# A nanobody against a fumarylacetoacetase-like protein

The target is a fumarylacetoacetase-like C-terminal domain-containing protein from Sphaerotilaceae.

Target sequence: MTNTPSSSPADLGAALAEAWTTDALLDDSAWSLPGEAAAYVAQAELAKRLDWLSPGRVQFWKCGGSSREGALGSSPLPPQRAREVRGLRNGGDFSDVTLVGAEAEIALRLGQDVTPEMAAALVPGQAEHLIDAMCVAVEWLGSRWQRGLAADNHLRLADAQTHGALALGPWQAWKPGHDWANQPCELIVEGQTPMGGLGGHGLNDPAWVVAGWLQIATRGGLTVPAGSVVTTGSWRVATKLAKGATVTARYEGLGELVVRC

Starting nanobody, numbered sequentially along its chain: QVQLQESGGGLVQAGGSLRLSCAASGSTSSIDSMGWYRQAPGKQRELVAVIKDTSTYVADSVKGRFTISRDNAKNTVYLQMDSLRPEDTAVYYCNAEDKDDKALQYWGQGTQVTVSS

Computed backbone of the complex, before any changes:
């Protein structure tokens, strides 16, 4: 018998899938992944076991990065935790999910089917023509790790990059040529000082991720259907949420989304 | 670490003007944007104006009356408040956002603005 951490990505993916279903917390000292590639293997096993990517069904993803020169980070997301919100009493109450943070984001909707062959031909920053809609979104952060957001980076990546749930505001037409770098954005948590400013997207354009996202999403050989959604990374992040607090993501001129944890 | 020092608040008659100043010191190269919030009694703190490089935003409630500007040599941001109304009465807080940490903000201690009718 040994007390060394397990490093099997497949075993971790199975443990995460059970934790997602039971809402249990895993001991992050019991696990050690050797690198990012192993984390993505565990993430893929998690998604497979929970059937997040059934063929022919619209998919939900997160995909983002901190610079255009760096690699994108990504994860498939559970469809049953992605909710269209039309009010606090119409999809906006997430008190049934254990959450550790909130992120203001812009989500994009794919306007046509994208095959692996189409995705392979895409060039970074030149794929916005595939998007037909956008919305204000809140990505709720969650964790299956006892140390939550303080868990090791590779363990968090395996855990769907700390995903909890996705709130999607009303869809609106995609706006080509929008000045995202100077877009006013606020994240307002009831009982906390609001956060606001100009811009905040790590790539200065939510659509930057589209080519890389689709190349990742088609690597299993399946077409990504029209209607599939990617949330494109945080503009502002709030943690230490009080139960029952209202969270508002406001994008001046584009709309706002009001949700409750 | 960034320190923010506000000045310029006070009592003014309706229709009058005030100019608030906020001097930043410390690790000022870590600042992305600076701005002003205000908090009236019993209300949540609200965004008033922000400046980032040469771009500015001013809240609709004060648009046309308030102007934000910056003196880069002095690491100082100004809020020029004209045509003041009693509803502008609040504590005004200087704010700065960190360039790299999306959860990190810096705050001044606040300066009171009181607009009498």
């Amino acid at each position: 018998m040994t007390n060394t951490p397990s490093s099997s990505p497949a075993d971790l993916g199975a443990a995460l899938a059970e934790a997602w279903t039971t809402d249990a917390l895993l001991d992050d000292s019991a696990w050690s992944l050797p690198g990012e590639a192993a984390a993505y293997v565990a993430q893929a096993e998690l998604a497979k076991r929970l059937d997040w990517l059934s063929p022919g069904r619209v998919q939900f993803w997160k995909c983002g990065g901190s610079s255009r020169e760096g690699a994108l980070g990504s994860s498939p997301l559970p469809p049953q935790r992605a909710r269209e919100v039309r009010g606090l009493r119409n999809g906006g109450d997430f008190s049934d999910v254990t959450l550790v943070g909130a992120e203001a984001e812009i989500a994009l909707r794919l306007g046509q089917d994208v095959t692996p062959e189409m995705a392979a031909a895409l060039v970074p920053g030149q794929a916005e023509h595939l998007i037909d809609a956008m919305c204000v979104a809140v990505e709720w952060l969650g964790s299956r790790w006892q140390r939550g957001l303080a868990a090791d980076n590779h363990l968090r990546l395996a855990d769907a990059q700390t995903h909890g749930a996705l709130a999607l505001g009303p869809w609106q037409a995609w706006k080509p040529g929008h000045d995202w770098a100077n877009q006013p954005c606020e994240l307002i948590v009831e009982g906390q000082t609001p956060m606001g400013g100009l811009g905040g997207h790590g790539l200065n354009d939510p659509a930057w991720v589209v080519a890389g996202w689709l190349q990742i999403a088609t690597r299993g050989g399946l077409t990504v259907p029209a209607g599939s959604v990617v949330t494109t990374g945080s503009w502002r992040v709030a943690t230490k949420l009080a139960k029952g607090a209202t969270v508002t993501a406001r994008y001046e001129g584009l709309g706002e989304l009001v949700v409750r944890c | 670490q960034v320190q923010l020092q506000e000045s310029g608040g006070g009592l003014v008659q309706a229709g009058g003007s005030l100019r608030l100043s906020c001097a930043a010191s410390g690790s000022t190269s870590s600042i992305d944007s600076m701005g002003w919030y205000r908090q009236a009694p019993g209300k949540q703190r609200e965004l008033v104006a922000v400046i980032k490089d040469t771009s500015t935003y001013v809240a609709d409630s004060v648009k046309g009356r308030f102007t934000i500007s910056r003196d880069n040599a002095k690491n100082t941001v100004y809020l020029q408040m004209d045509s003041l109304r009693p509803e502008d009465t609040a504590v005004y807080y200087c704010n700065a956002e960190d360039k790299d940490d999306k959860a990190l903000q810096y705050w001044g201690q606040g300066t009171q603005v009181t607009v009498s009718s």

All complexes described here are models, and the binding outcomes drawn from them are predictions rather than measurements.

## CDR2 around the target's P184 and L198

The first step makes Y57F in the binder's CDR2, where the tyrosine rests against the target's P184, L198 and E252. Predicted affinity increases, and this variant becomes the current lead. F57 stays against P184 and E252 but leaves L198, while the binder's framework residue W107 gains a hydrogen bond to the target's T193. The ring seems to be the useful part, with the hydroxyl dispensable.

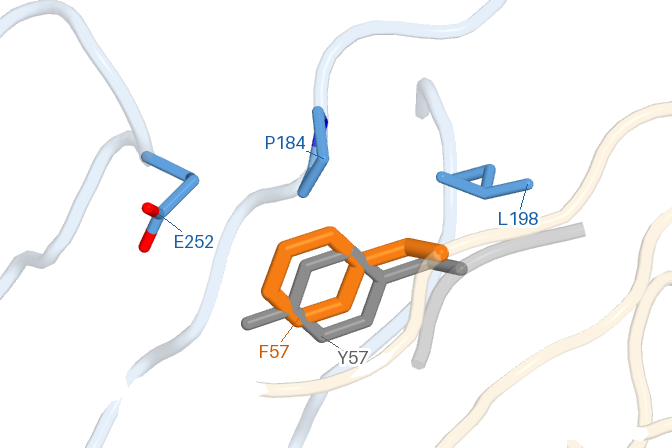
Y57F beside the target's P184, L198 and E252, with the old side chain in gray, the new one in orange and target residues in blue. Only one of the repeated predictions is pictured each time, with dashes for its possible hydrogen bonds; the discussion ignores those that don't recur across predictions.

Next, K52M changes a CDR2 lysine that lies against the target's L198. The calculation strongly disfavors it, so K52 stays. No reliable bound arrangement emerges. Methionine offers similar length without the charged amine, which suggests that a nonpolar contact with L198 is not all this position provides.

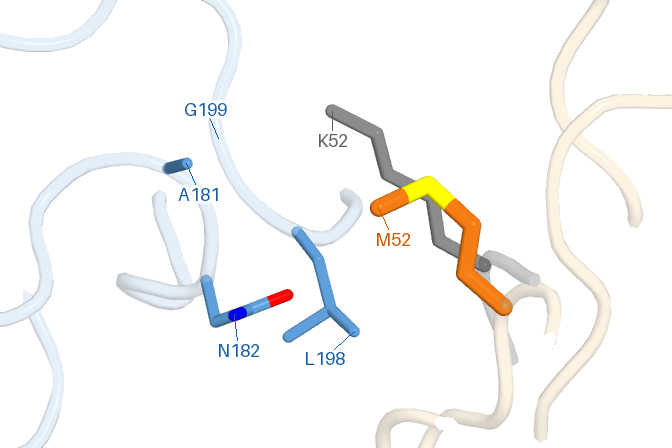
K52M with the target's A181, N182, L198 and G199.

K52L puts a branched side chain in place of the same lysine alongside the target's L198. Predicted affinity is far lower, and the mutation is dropped. The model again fails to settle on a complex. Leucine might seem a natural partner for another leucine, but it too lacks a polar tip.

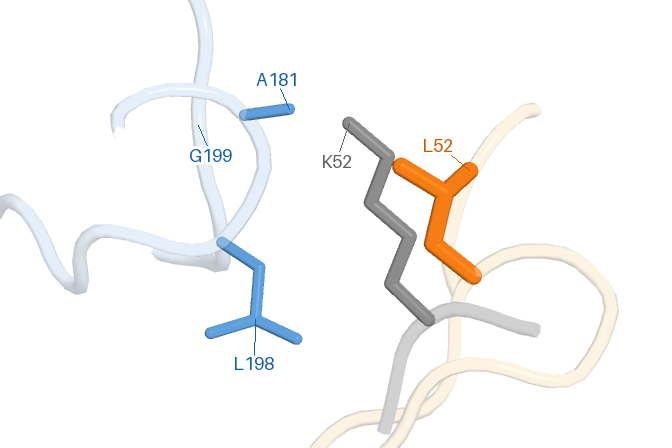
K52L with the target's A181, L198 and G199.

## CDR3 and CDR2 beside the target's G196 to L198

In CDR3, N95G removes a side chain that only grazes the target's G196. The modelled interaction gets weaker, and N95 is retained. G95 makes no lasting target contact. The binder's K102 gains a hydrogen bond to the target's G200 backbone but stops resting against S234, and the binder's W107 loses its bond to the target's T193. Glycine may loosen the base of the loop, disturbing contacts some distance away.

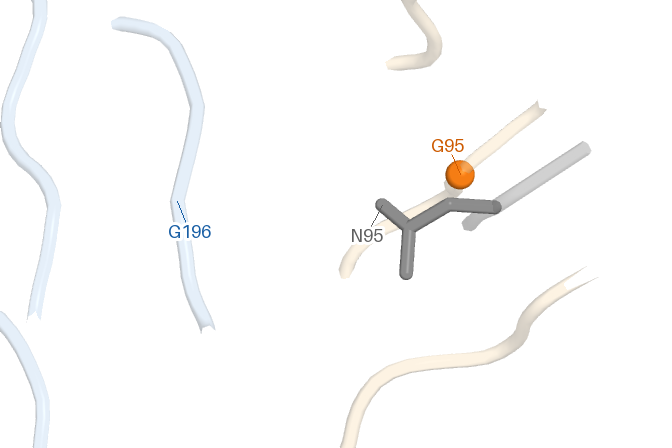
N95G next to the target's G196.

K52I returns to the CDR2 lysine that contacts the target's L198, now with branching close to the backbone. It is predicted to be very harmful and is discarded. The binder cannot be placed with confidence. With methionine, leucine and isoleucine faring alike, the missing amine is a likelier cause than any particular shape.

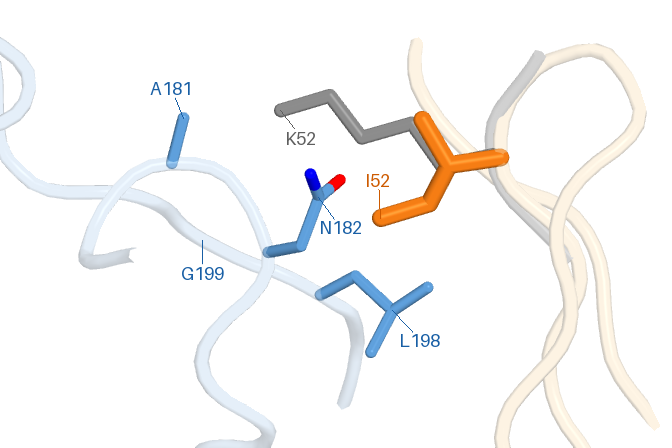
K52I, overlaid on the current lead's pose, with the target's A181, N182, L198 and G199.

## CDR2 facing the target's N182 and P184

F57L exchanges the binder's ring, which lies against the target's P184 and E252, for an aliphatic group. Predicted affinity decreases sharply, so F57 remains. The calculation yields no trustworthy complex. Both tyrosine and phenylalanine support a modelled interface here, so a broad aromatic face, a common partner for proline, probably matters more than hydrophobicity alone.

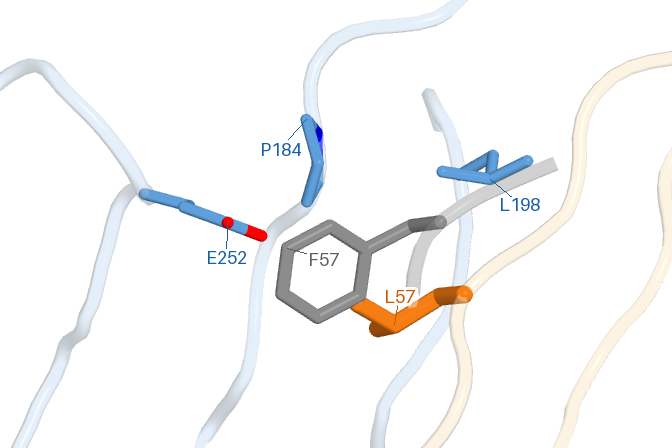
F57L with the target's P184, L198 and E252.

S55E alters a CDR2 serine that touches the target's N182 and hydrogen-bonds to it. The mutation is heavily disfavored by the calculation and is left behind. There is no dependable pose to inspect, but glutamate's negative charge or longer reach may suit this spot poorly.

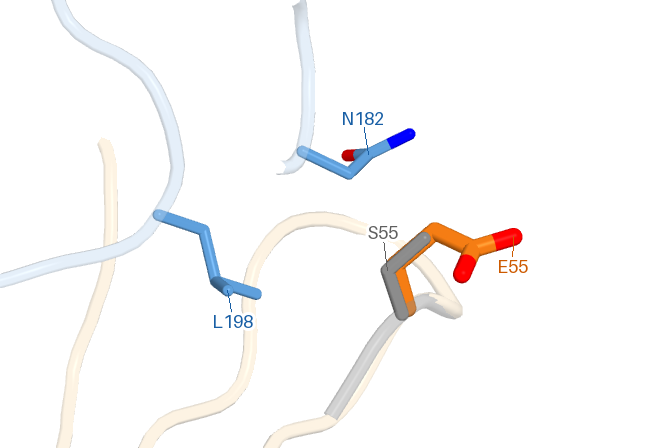
S55E with the target's N182 and L198.

## CDR1 and CDR3 along the target's M195 to L198 and S234 to V237

S33T adds a methyl group to a CDR1 serine that just brushes the target's G197. Predicted affinity falls steeply, and the serine stays. The binder's placement becomes uncertain. The faint original contact does not explain so large an effect, though room beside the target strand may be limited.

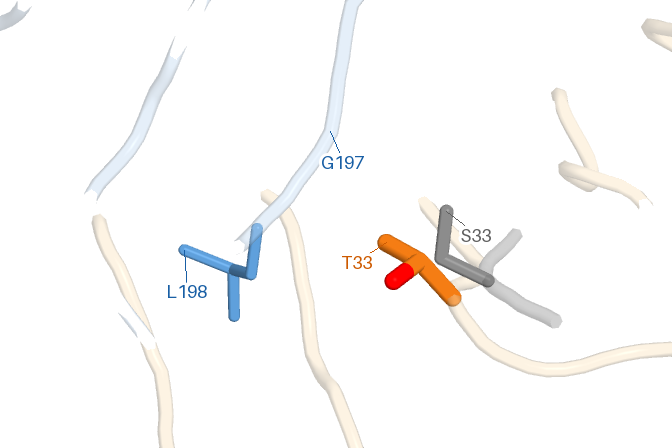
S33T with the target's G197 and L198.

K102Y changes a CDR3 lysine that lies against the target's S234 and V237, hydrogen-bonds to the S234 backbone and pairs its own backbone with that of V237. The modelled interaction gets much weaker, so K102 is kept. No convincing complex forms. A bulky, rigid ring may be unable to follow the path of the slender lysine.

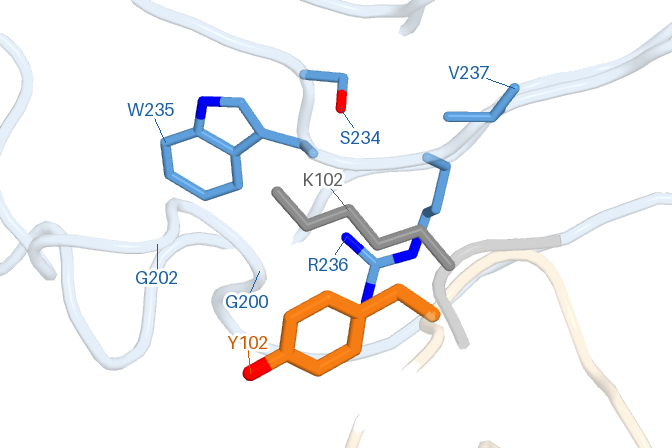
K102Y, overlaid on the current lead's pose, with the target's G200, G202 and S234 to V237.

Further along CDR3, Q105I replaces a glutamine that leans on the target's M195. This is predicted to be highly harmful and is not carried forward. The model finds no well-defined way to bind. Although isoleucine is chemically compatible with methionine, it gives up glutamine's reach and its amide, either of which could matter.

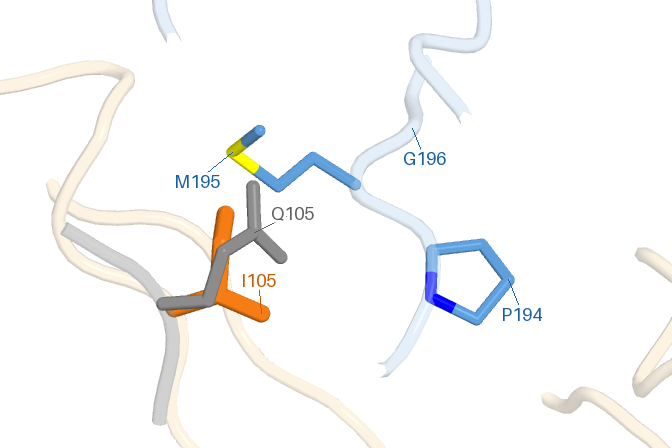
Q105I with the target's P194, M195 and G196.

D32N turns a CDR1 aspartate, in marginal contact with the target's L198, into its neutral amide. Predicted affinity is much higher, and the variant takes over as the current lead. N32 forms a hydrogen bond with the L198 backbone. Asparagine can donate a hydrogen bond where ionized aspartate can only accept one, so the new bond, perhaps along with the removal of charge, plausibly accounts for the gain.

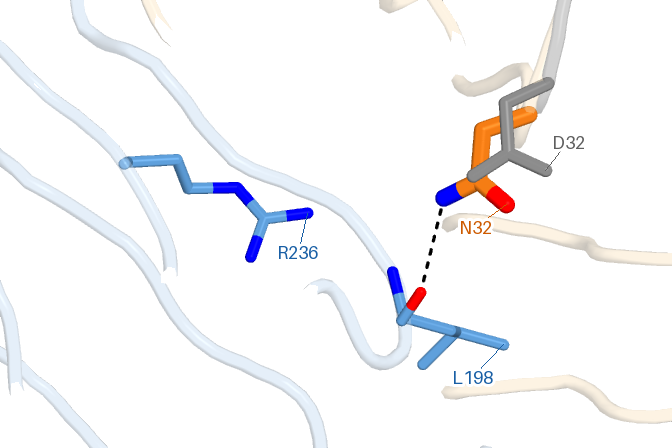
D32N with the target's L198 and R236.

S33D places a carboxylate next door, where the binder's serine now skims the target's G196, G197 and L198. The calculation disfavors it by a wide margin, and S33 is retained. D33 does hydrogen-bond to the L198 backbone, and the binder's Q44 gains a bond to the target's Q192 backbone. However, the binder's N32 loses its bond to L198, and K102 loses both its contact with the target's R236 and its backbone pairing with V237. The larger, charged residue apparently makes its own bond at the expense of more valuable ones.

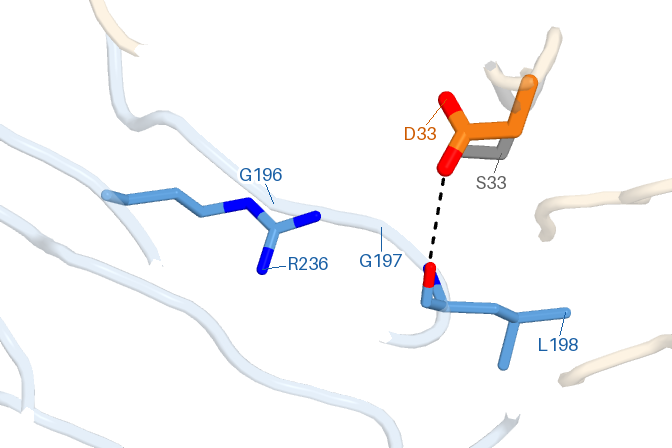
S33D with the target's G196, G197, L198 and R236.

E97D shortens a CDR3 glutamate that forms a salt bridge with the target's R236. Predicted affinity increases greatly, making this variant the current lead. D97 keeps the salt bridge and also settles against the target's G196. The binder's S33 now hydrogen-bonds to the L198 backbone, and its framework Y37 gains both contact and a hydrogen bond with the target's E186. Holding the same charge on a shorter arm probably lets the two surfaces fit more closely.

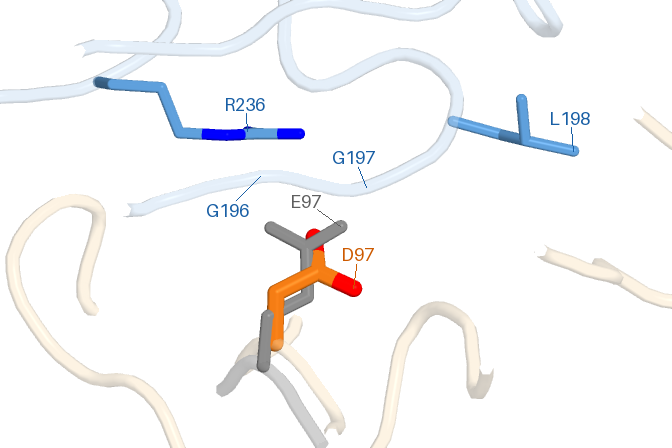
E97D with the target's G196, G197, L198 and R236.

S33R substitutes a long, positive side chain for the binder's serine, now bonded to the target's L198 backbone. The modelled interaction gets far weaker, and the current lead stands. The complex can no longer be modelled with confidence. Neutral, negative and positive replacements have all been costly here, and all are bigger than serine, which points to a limit on size.

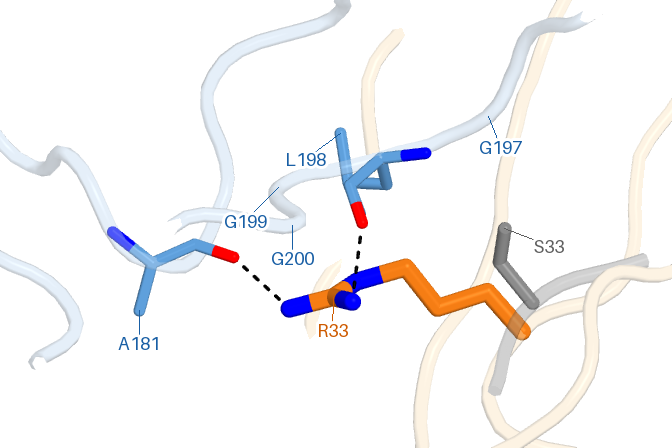
S33R with the target's A181 and G197 to G200.

## CDR3 at the target's W235 and CDR2 at its N182

K102Q neutralizes the binder lysine that runs along the target's S234, W235 and R236, with hydrogen bonds to the backbones of S234 and V237. The mutation is predicted to be harmless but offers no clear gain, so K102 stays. Q102 preserves those contacts and adds hydrogen bonds to the target's G200 backbone and S234 side chain. Taken with the tyrosine result, this suggests that a slim, flexible hydrogen-bond donor matters more than positive charge.

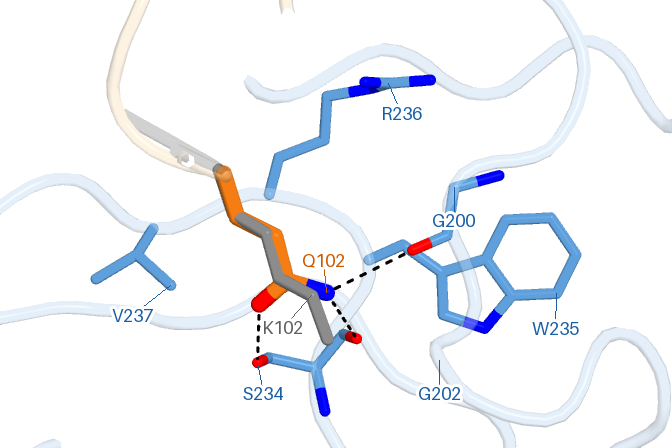
K102Q with the target's G200, G202 and S234 to V237.

S55I puts a nonpolar side chain in place of the binder serine that touches and hydrogen-bonds to the target's N182. Predicted affinity is about the same, and the current lead keeps S55. I55 still contacts N182, while the binder's K52 picks up a hydrogen bond to that residue. The serine's own bond thus seems replaceable, so the earlier trouble with glutamate more likely reflects its charge or length.

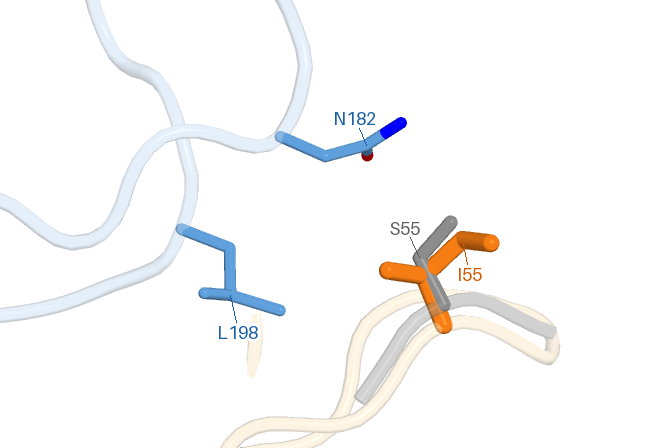
S55I with the target's N182 and L198.

## What the target asks of a binder

The best design combines Y57F, D32N and E97D. Its predicted affinity is far higher than that of the starting nanobody, and its interface is modelled with confidence.

Final sequence: QVQLQESGGGLVQAGGSLRLSCAASGSTSSINSMGWYRQAPGKQRELVAVIKDTSTFVADSVKGRFTISRDNAKNTVYLQMDSLRPEDTAVYYCNADDKDDKALQYWGQGTQVTVSS

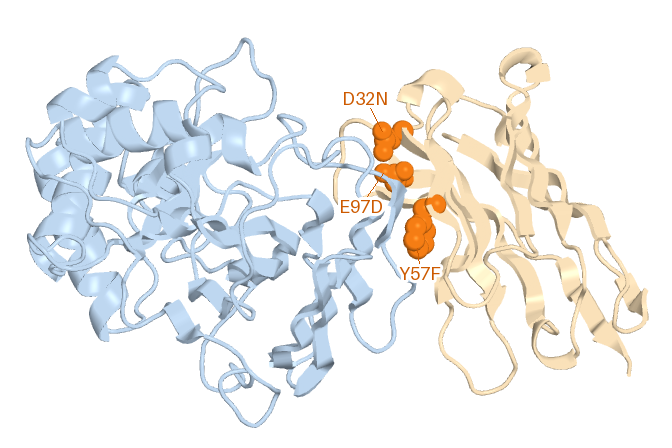
The whole final complex, with the target in pale blue, the binder in pale orange and the side chains that differ from the start as orange spheres.

The predictions favor compact, neutral polar residues at binder positions 32 and 33, where asparagine and serine bond to the target's L198 backbone. In CDR3 they favor aspartate at 97 opposite the target's R236, lysine or glutamine at 102 along S234 to V237, and glutamine at 105, which in the final model touches M195 and bonds to the G196 backbone.

In CDR2 they favor an aromatic ring at 57, preferably phenylalanine, against the target's P184, and lysine at 52, which ends up lying along L198 and bonding to the A181 backbone. Position 55 accepts serine or isoleucine. The binder's Y37, R45, L47, V50 and W107 complete the interface against the target's E186, T193, P194, G197 and L198, but their individual importance is untested.

On the binder, the calculations argue against side chains larger than serine at 33, negative charge at 32 or 55, nonpolar replacements at 52, leucine at 57, glycine at 95, tyrosine at 102 and isoleucine at 105. Overall, they favor small adjustments of length and hydrogen-bonding chemistry that preserve the neighboring contacts.